# Fitting a nanobody to the helices of an Hpt domain

The surface this nanobody covers is mostly helical, with exposed aromatic and aliphatic side chains bordered by charged ones. It belongs to an Hpt domain-containing protein from Candidatus Kryptonium thompsoni. Every structure and outcome here is a computed prediction, untested in the lab.

Target: MGDIPADEWKKLIKFFIDTAEEKVNQMKKALETKDLKVIQLYAHQLKGSGEAFGFQEITEISELIEQKCILDSCSDDELCKMIQKLSDTIEKFKSRYIN

Starting nanobody: EVQLVESGGGLVQAGDSLRLSCTASGRISSSAYVAWFRQAPGKEREFVSVIEWSGSDTDYADSVRGRFSISADSAKNTVYLQMNSLKPEDTAVYYCAVLSFRGFSGYDYGGVSSHWGQGTQVTVSS

Structure prediction before any mutation:
Amino acid sequence: MGDIPADEWKKLIKFFIDTAEEKVNQMKKALETKDLKVIQLYAHQLKGSGEAFGFQEITEISELIEQKCILDSCSDDELCKMIQKLSDTIEKFKSRYIN
Amino acid sequence: EVQLVESGGGLVQAGDSLRLSCTASGRISSSAYVAWFRQAPGKEREFVSVIEWSGSDTDYADSVRGRFSISADSAKNTVYLQMNSLKPEDTAVYYCAVLSFRGFSGYDYGGVSSHWGQGTQVTVSS
């Protein structure tokens, strides 16, 4: 089978990680003004990206953030903690796959 | 099940341009990534470029950065690869794929779908 070598996959994973870090940074900025629509947008995208790359933990946290934004059902402190957990999870994958 | 069909390849001279198309037969998830790969004879398939379907984020292999440009037209279910300043080393069969890692552990390297199409041949003569 013409599968892709591991070094080539690292390039794609790096692309995912880099874009995920930027989206989390934008979510943190949006929280400062409680712009739930921006947070919801990026959480939705990360949920899908996590599914696409098989990073289940990112998908689960992102889905929770998205749901909380849709329902406007948690405090800024709760949302901050979830966004930080998402950030930490992305860093874990970066260490695992990128070095 | 999404089927992707590559087209637009051909025989060109060094310095020429080509635009490849990758058209999907079904709905591509808004969260999907679509990528171009290429394989020269006797070599492993290598990454060329990627685009996030619902966003505008893109990336490129170093060997093509600045010469190739990836874009998407969601209305036509199509991803394009504009290839400028072509070199003989760009000669390869070019493939597109929707990236999916379903069934993978989140900590393991994964593969692209095993449903590679026939691709489209690009031949660059010096």

Numbering runs sequentially along each chain, without an antibody scheme. Mutations are always in the binder, and each design is built on and compared with the baseline, the best design so far.

## 1. Positions 31, 106 and 108

Q: What do S31->N in CDR1 and G106->S and D108->R in CDR3 do?

A: Predicted binding is essentially unchanged, so the baseline stays. Asparagine rests on target G48 just as serine does. Position 106 loses its backbone hydrogen bond to target Y97, apparently at little net cost, and R108 finds no lasting partner.

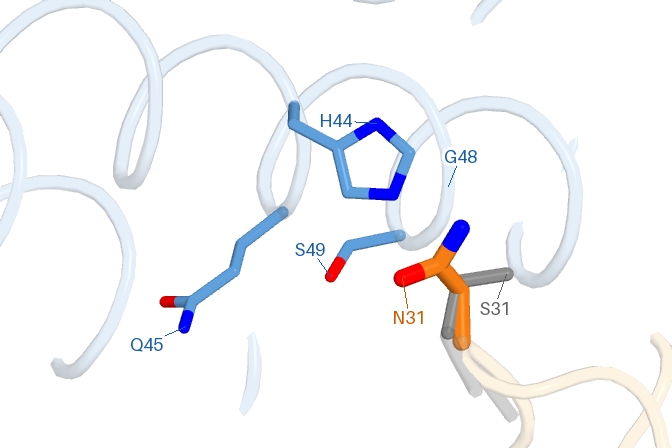
S31->N near target H44, Q45, G48 and S49, with the old side chain gray, the new one orange and target residues blue. Throughout, dashed lines are the polar contacts of just the one model drawn; a bond that most other predictions lack is treated as absent in the text.

## 2. Positions 33, 99 and 109

Q: How do Y33->A in CDR1 and L99->T and Y109->I in CDR3 fare?

A: Predicted affinity is far lower, and no reliable complex emerges. In the baseline, Y33 lies against target F15 and F53 and hydrogen-bonds to S49, L99 meets target L12, and Y109 covers target A6, K10 and I13. Shrinking them together probably removes too much nonpolar surface.

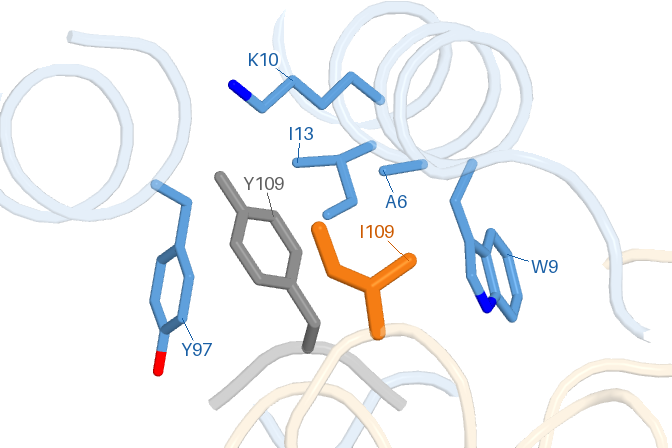
Y109->I with target A6, W9, K10, I13 and Y97.

## 3. Positions 59 and 100

Q: What follows from D59->S in CDR2 and S100->P in CDR3?

A: The design scores about level with the baseline and is not kept. Serine still touches target F15. Proline sits closer against target A52, but neighbouring binder F101 loses its backbone bond to that residue and trades target F53 for I4. Gains and losses may cancel.

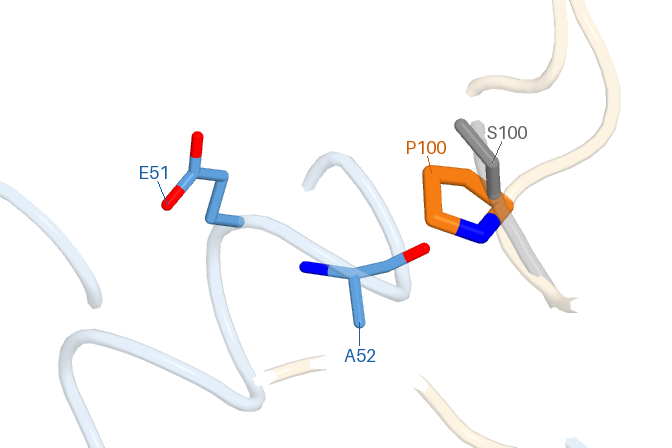
S100->P beside target E51 and A52.

## 4. Positions 99 and 114

Q: What about L99->R and S114->I, both in CDR3?

A: This pair is predicted to impair binding severely, leaving no dependable pose. S114 has no stable contact to lose, whereas L99 rests on target L12. Burying a charge there is a plausible cause, though neither mutation is tested alone.

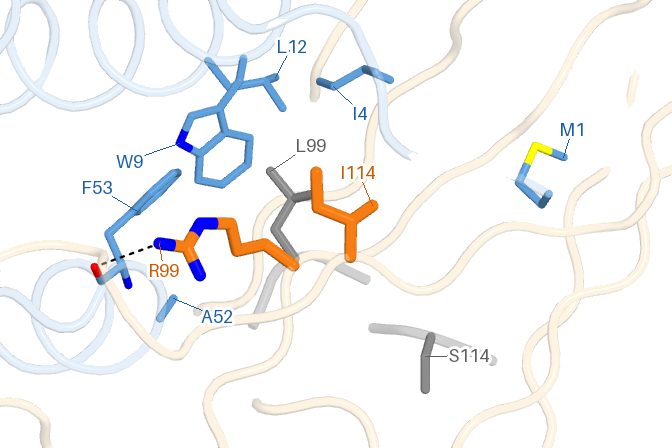
L99->R and S114->I with target M1, I4, W9, L12, A52 and F53.

## 5. Positions 59 and 100 again

Q: Do D59->A and S100->G make a difference?

A: Predicted binding is about the same, and the starting design remains the baseline. Alanine keeps the contact with target F15, and glycine, like serine, only grazes target A52. Position 59 seems not to need its charge.

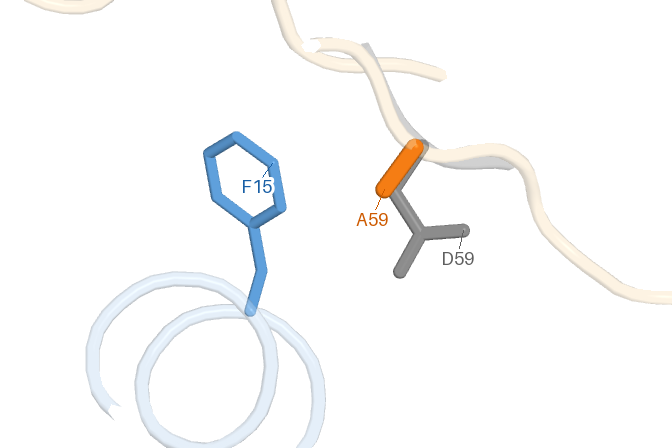
D59->A next to target F15.

## 6. Positions 104, 105 and 112

Q: What happens with F104->M, S105->D and V112->Q in CDR3?

A: Predicted affinity is much higher, and this becomes the baseline. F104 and S105 merely brush the target. M104 instead nestles among target W9, I13, F55 and Y97 and bonds backbone to backbone with G54. D105 lies against target F55 and F93 and hydrogen-bonds to the backbone of Q56 and E57, despite the latter's like charge. Q112 has less contact with target W9 than valine does.

Flexible methionine may fit where a rigid ring cannot, while aspartate is well suited to accepting bonds from backbone amides. The three mutations arrive together, so they share the credit.

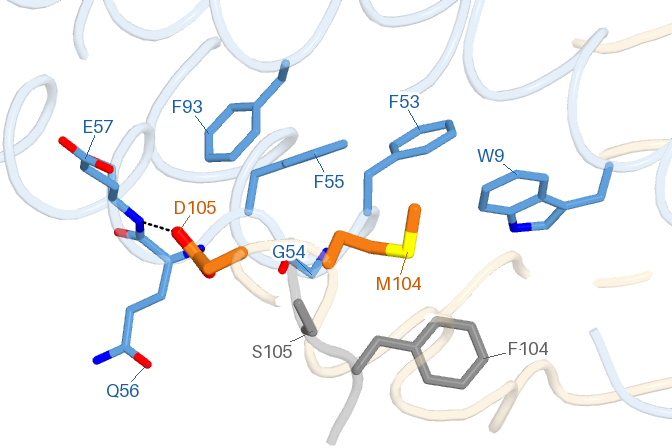
F104->M and S105->D with target W9, F53, G54, F55, Q56, E57 and F93, the old binder overlaid on the new pose.

## 7. Positions 50, 52 and 101

Q: Where do V50->F and E52->Q in CDR2, plus F101->L in CDR3, lead?

A: The design is predicted to bind much worse. F50 adds contact with target F53, but Q52 forfeits the salt bridge to target K23. L101 still reaches target W9 and F53 yet loses the backbone bond to G54. The polar losses may outweigh the added packing.

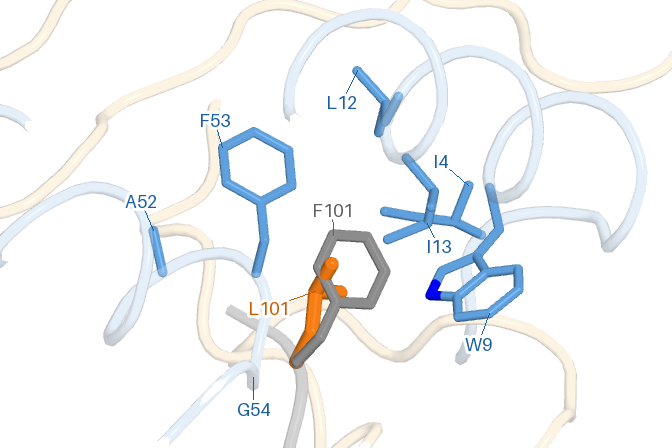
F101->L among target I4, W9, L12, I13, A52, F53 and G54.

## 8. Positions 31 and 110

Q: What does S31->N do alongside G110->P in CDR3?

A: Predicted binding is improved, and both are carried forward. N31 still meets target G48, and position 110 has no stable contact before or after. Binder D105 gains a backbone bond to target G54 and eases away from E57's charge, while binder G106 loses its backbone bonds. Proline may stiffen the loop helpfully, but the contacts leave the cause open.

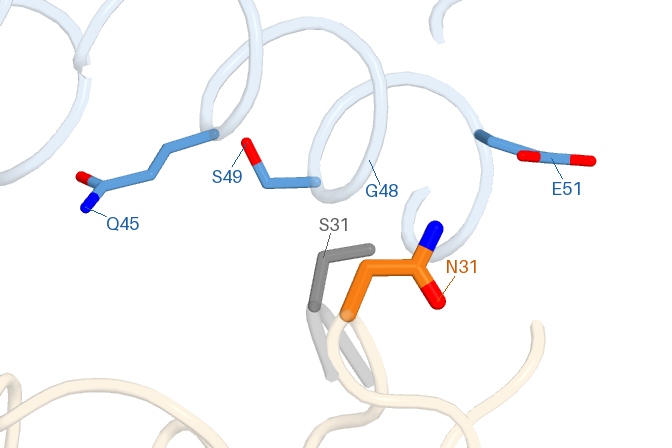
S31->N near target Q45, G48, S49 and E51.

## 9. Positions 101 and 107

Q: How does CDR3 respond to F101->I and Y107->L?

A: The pair scores far below the baseline. Position 107 has no lasting contact either way. F101 spans target I4, W9, L12 and F53, whereas isoleucine keeps only W9 and F53 of these and loses the backbone bond to G54. A smaller, branched side chain probably underfills this patch.

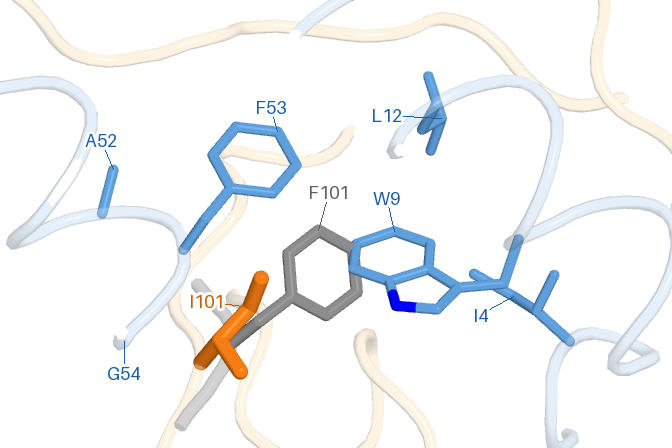
F101->I with target I4, W9, L12, A52, F53 and G54.

## 10. Positions 52 and 105

Q: What comes of pairing E52->Q with D105->F?

A: Predicted affinity is lower. Q52 replaces the salt bridge to target K23 with a hydrogen bond and also reaches the backbone of target Q45. F105 retains a backbone bond to target R96, but its ring cannot reproduce aspartate's bonds to Q56 and E57.

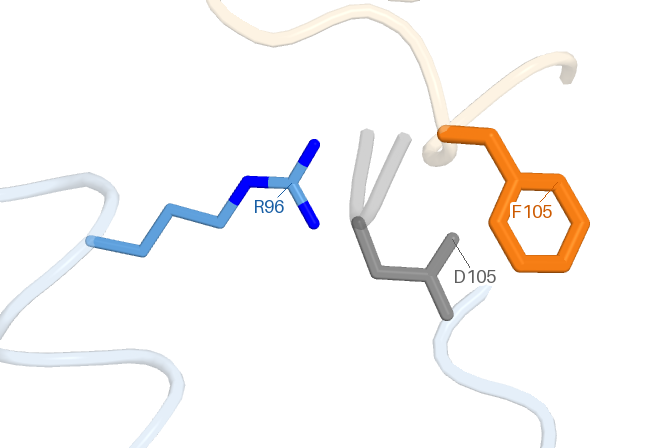
D105->F beside target R96, the old binder overlaid on the new pose.

## 11. Positions 104 and 105

Q: What is the effect of M104->L and D105->S?

A: Predicted binding is sharply reduced. Leucine only skims target G54, giving up methionine's place among W9, I13, F55 and Y97, and serine holds no stable contact. Similar chemistry seems insufficient here, perhaps because shape and reach matter too.

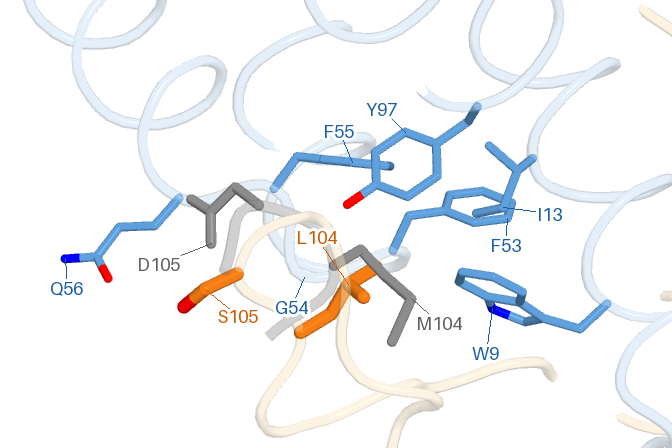
M104->L and D105->S with target W9, I13, F53, G54, F55, Q56 and Y97.

## 12. Positions 52 and 105 again

Q: And if E52->D accompanies D105->F?

A: This combination is predicted to bind far worse than the baseline. D52 loses target K23, F105 touches only target F93, and binder F101 and M104 both lose their backbone bonds to target G54. Design 10 differs only in having glutamine at 52 and suffers less, suggesting that length matters more there than charge alone.

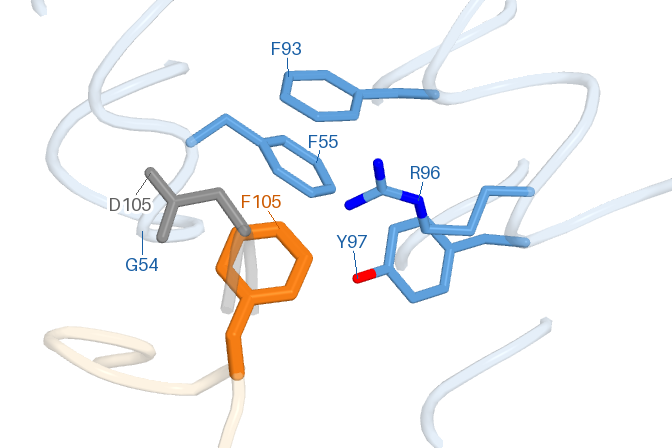
D105->F with target G54, F55, F93, R96 and Y97, the old binder overlaid on the new pose.

## 13. Positions 103 and 107

Q: How do G103->L and Y107->S in CDR3 turn out?

A: They are predicted to impair binding. Leucine reaches target G54, F55 and Y97, where glycine hardly touches, and S107 gains a backbone bond to target R96. However, framework residues F37, R45 and F47 each lose contact with the target. Local gains may come at the cost of the overall fit.

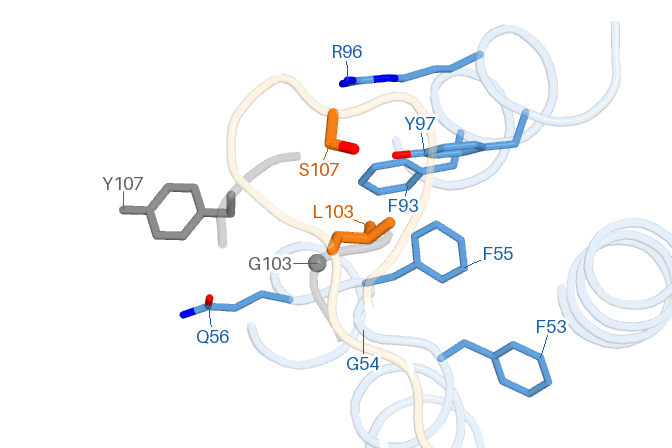
G103->L and Y107->S with target F53, G54, F55, Q56, F93, R96 and Y97.

## 14. Positions 100, 101 and 106

Q: What do S100->M, F101->L and G106->L bring to CDR3?

A: The design scores below the baseline. M100 and L106 stay at the fringe, near target A52 and R96 respectively. L101 keeps target F53 but lets go of I4, W9, L12 and the G54 backbone, again hinting that this site favors the ring.

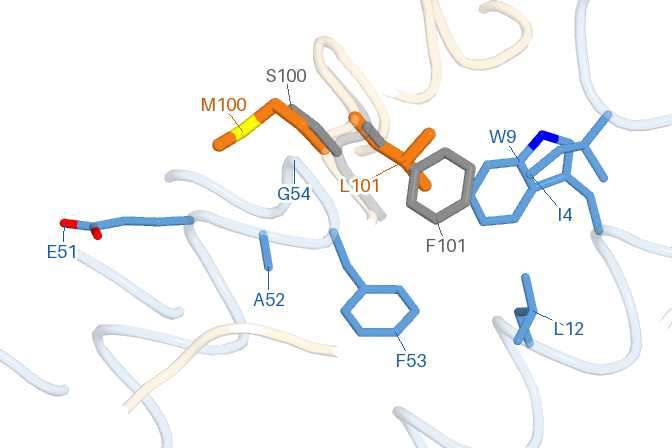
F101->L and S100->M with target I4, W9, L12, E51, A52, F53 and G54.

## 15. Positions 55 and 114

Q: What changes with G55->S in CDR2 and S114->H in CDR3?

A: Predicted affinity is higher, making this the baseline. Neither original residue has a stable contact. Now H114 leans on target I4, which binder F101 releases, and S55 lightly touches target K23 and Q45. Binder Y33 and E52 also gain hydrogen bonds to target S49. Either mutation could be responsible.

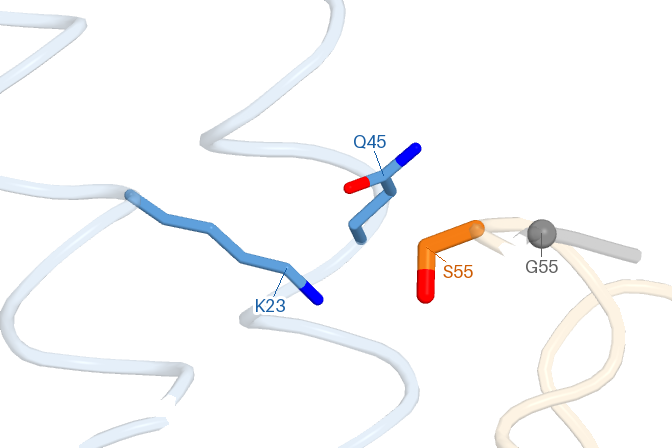
G55->S near target K23 and Q45.

## 16. Positions 58, 105 and 110

Q: How do T58->Q in CDR2 and D105->L and P110->E in CDR3 compare?

A: Predicted binding is greatly reduced. Position 58 remains marginal beside target F15. Leucine lacks aspartate's bonds to the target's Q56 and E57 backbone, and E110 drops the contact proline has by now made with target W9. Binder F101 and M104 also lose their bonds to target G54, suggesting a loosened loop.

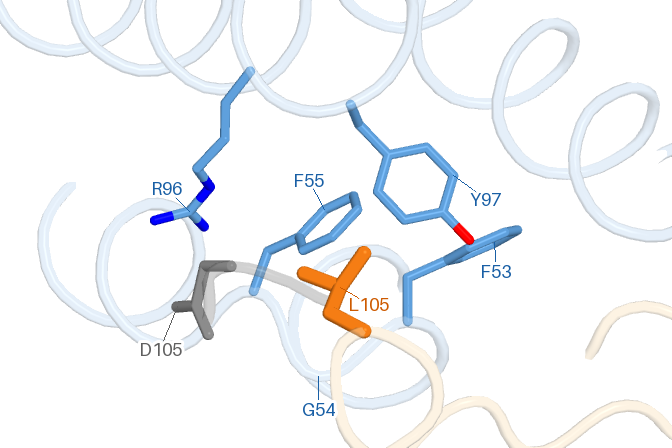
D105->L with target F53, G54, F55, R96 and Y97, the old binder overlaid on the new pose.

## What this target wants

Design 15 is the best overall, with a confidently modelled interface and predicted binding far better than the start. It carries S31->N, G55->S, F104->M, S105->D, G110->P, V112->Q and S114->H.

Final nanobody: EVQLVESGGGLVQAGDSLRLSCTASGRISSNAYVAWFRQAPGKEREFVSVIEWSSSDTDYADSVRGRFSISADSAKNTVYLQMNSLKPEDTAVYYCAVLSFRGMDGYDYPGQSHHWGQGTQVTVSS

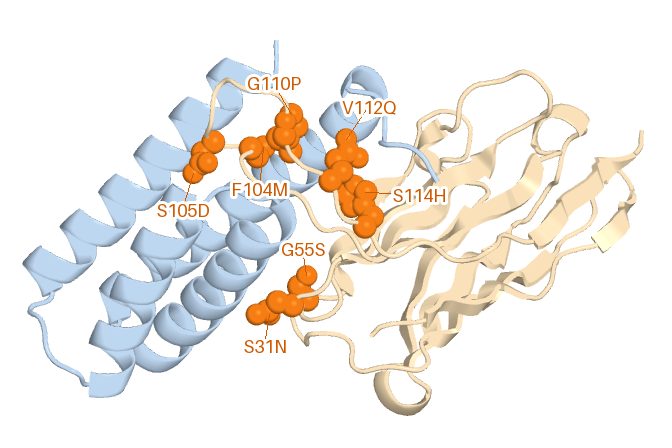
The final complex, with the target pale blue, the binder pale orange and side chains that differ from the start as orange spheres.

The predictions favor a CDR3 that combines nonpolar packing with backbone hydrogen bonds around target G54. That means phenylalanine at binder position 101 against target W9, L12 and F53, flexible methionine at 104 among target W9, I13, F55 and Y97, and aspartate at 105 facing the target's Q56 and E57 backbone.

Elsewhere, they favor keeping binder Y33 on target F15 and F53, L99 on target L12, and a long acidic residue at 52 to reach target K23. Binder P110 and H114 accompany predicted gains, while positions 59 and 100 tolerate small replacements.

Avoid shrinking the binder's nonpolar anchors, placing a charge at 99, shortening 52 or putting a hydrophobic side chain at 105. These preferences are inferred from grouped mutations, but every design with such a change is predicted to bind worse.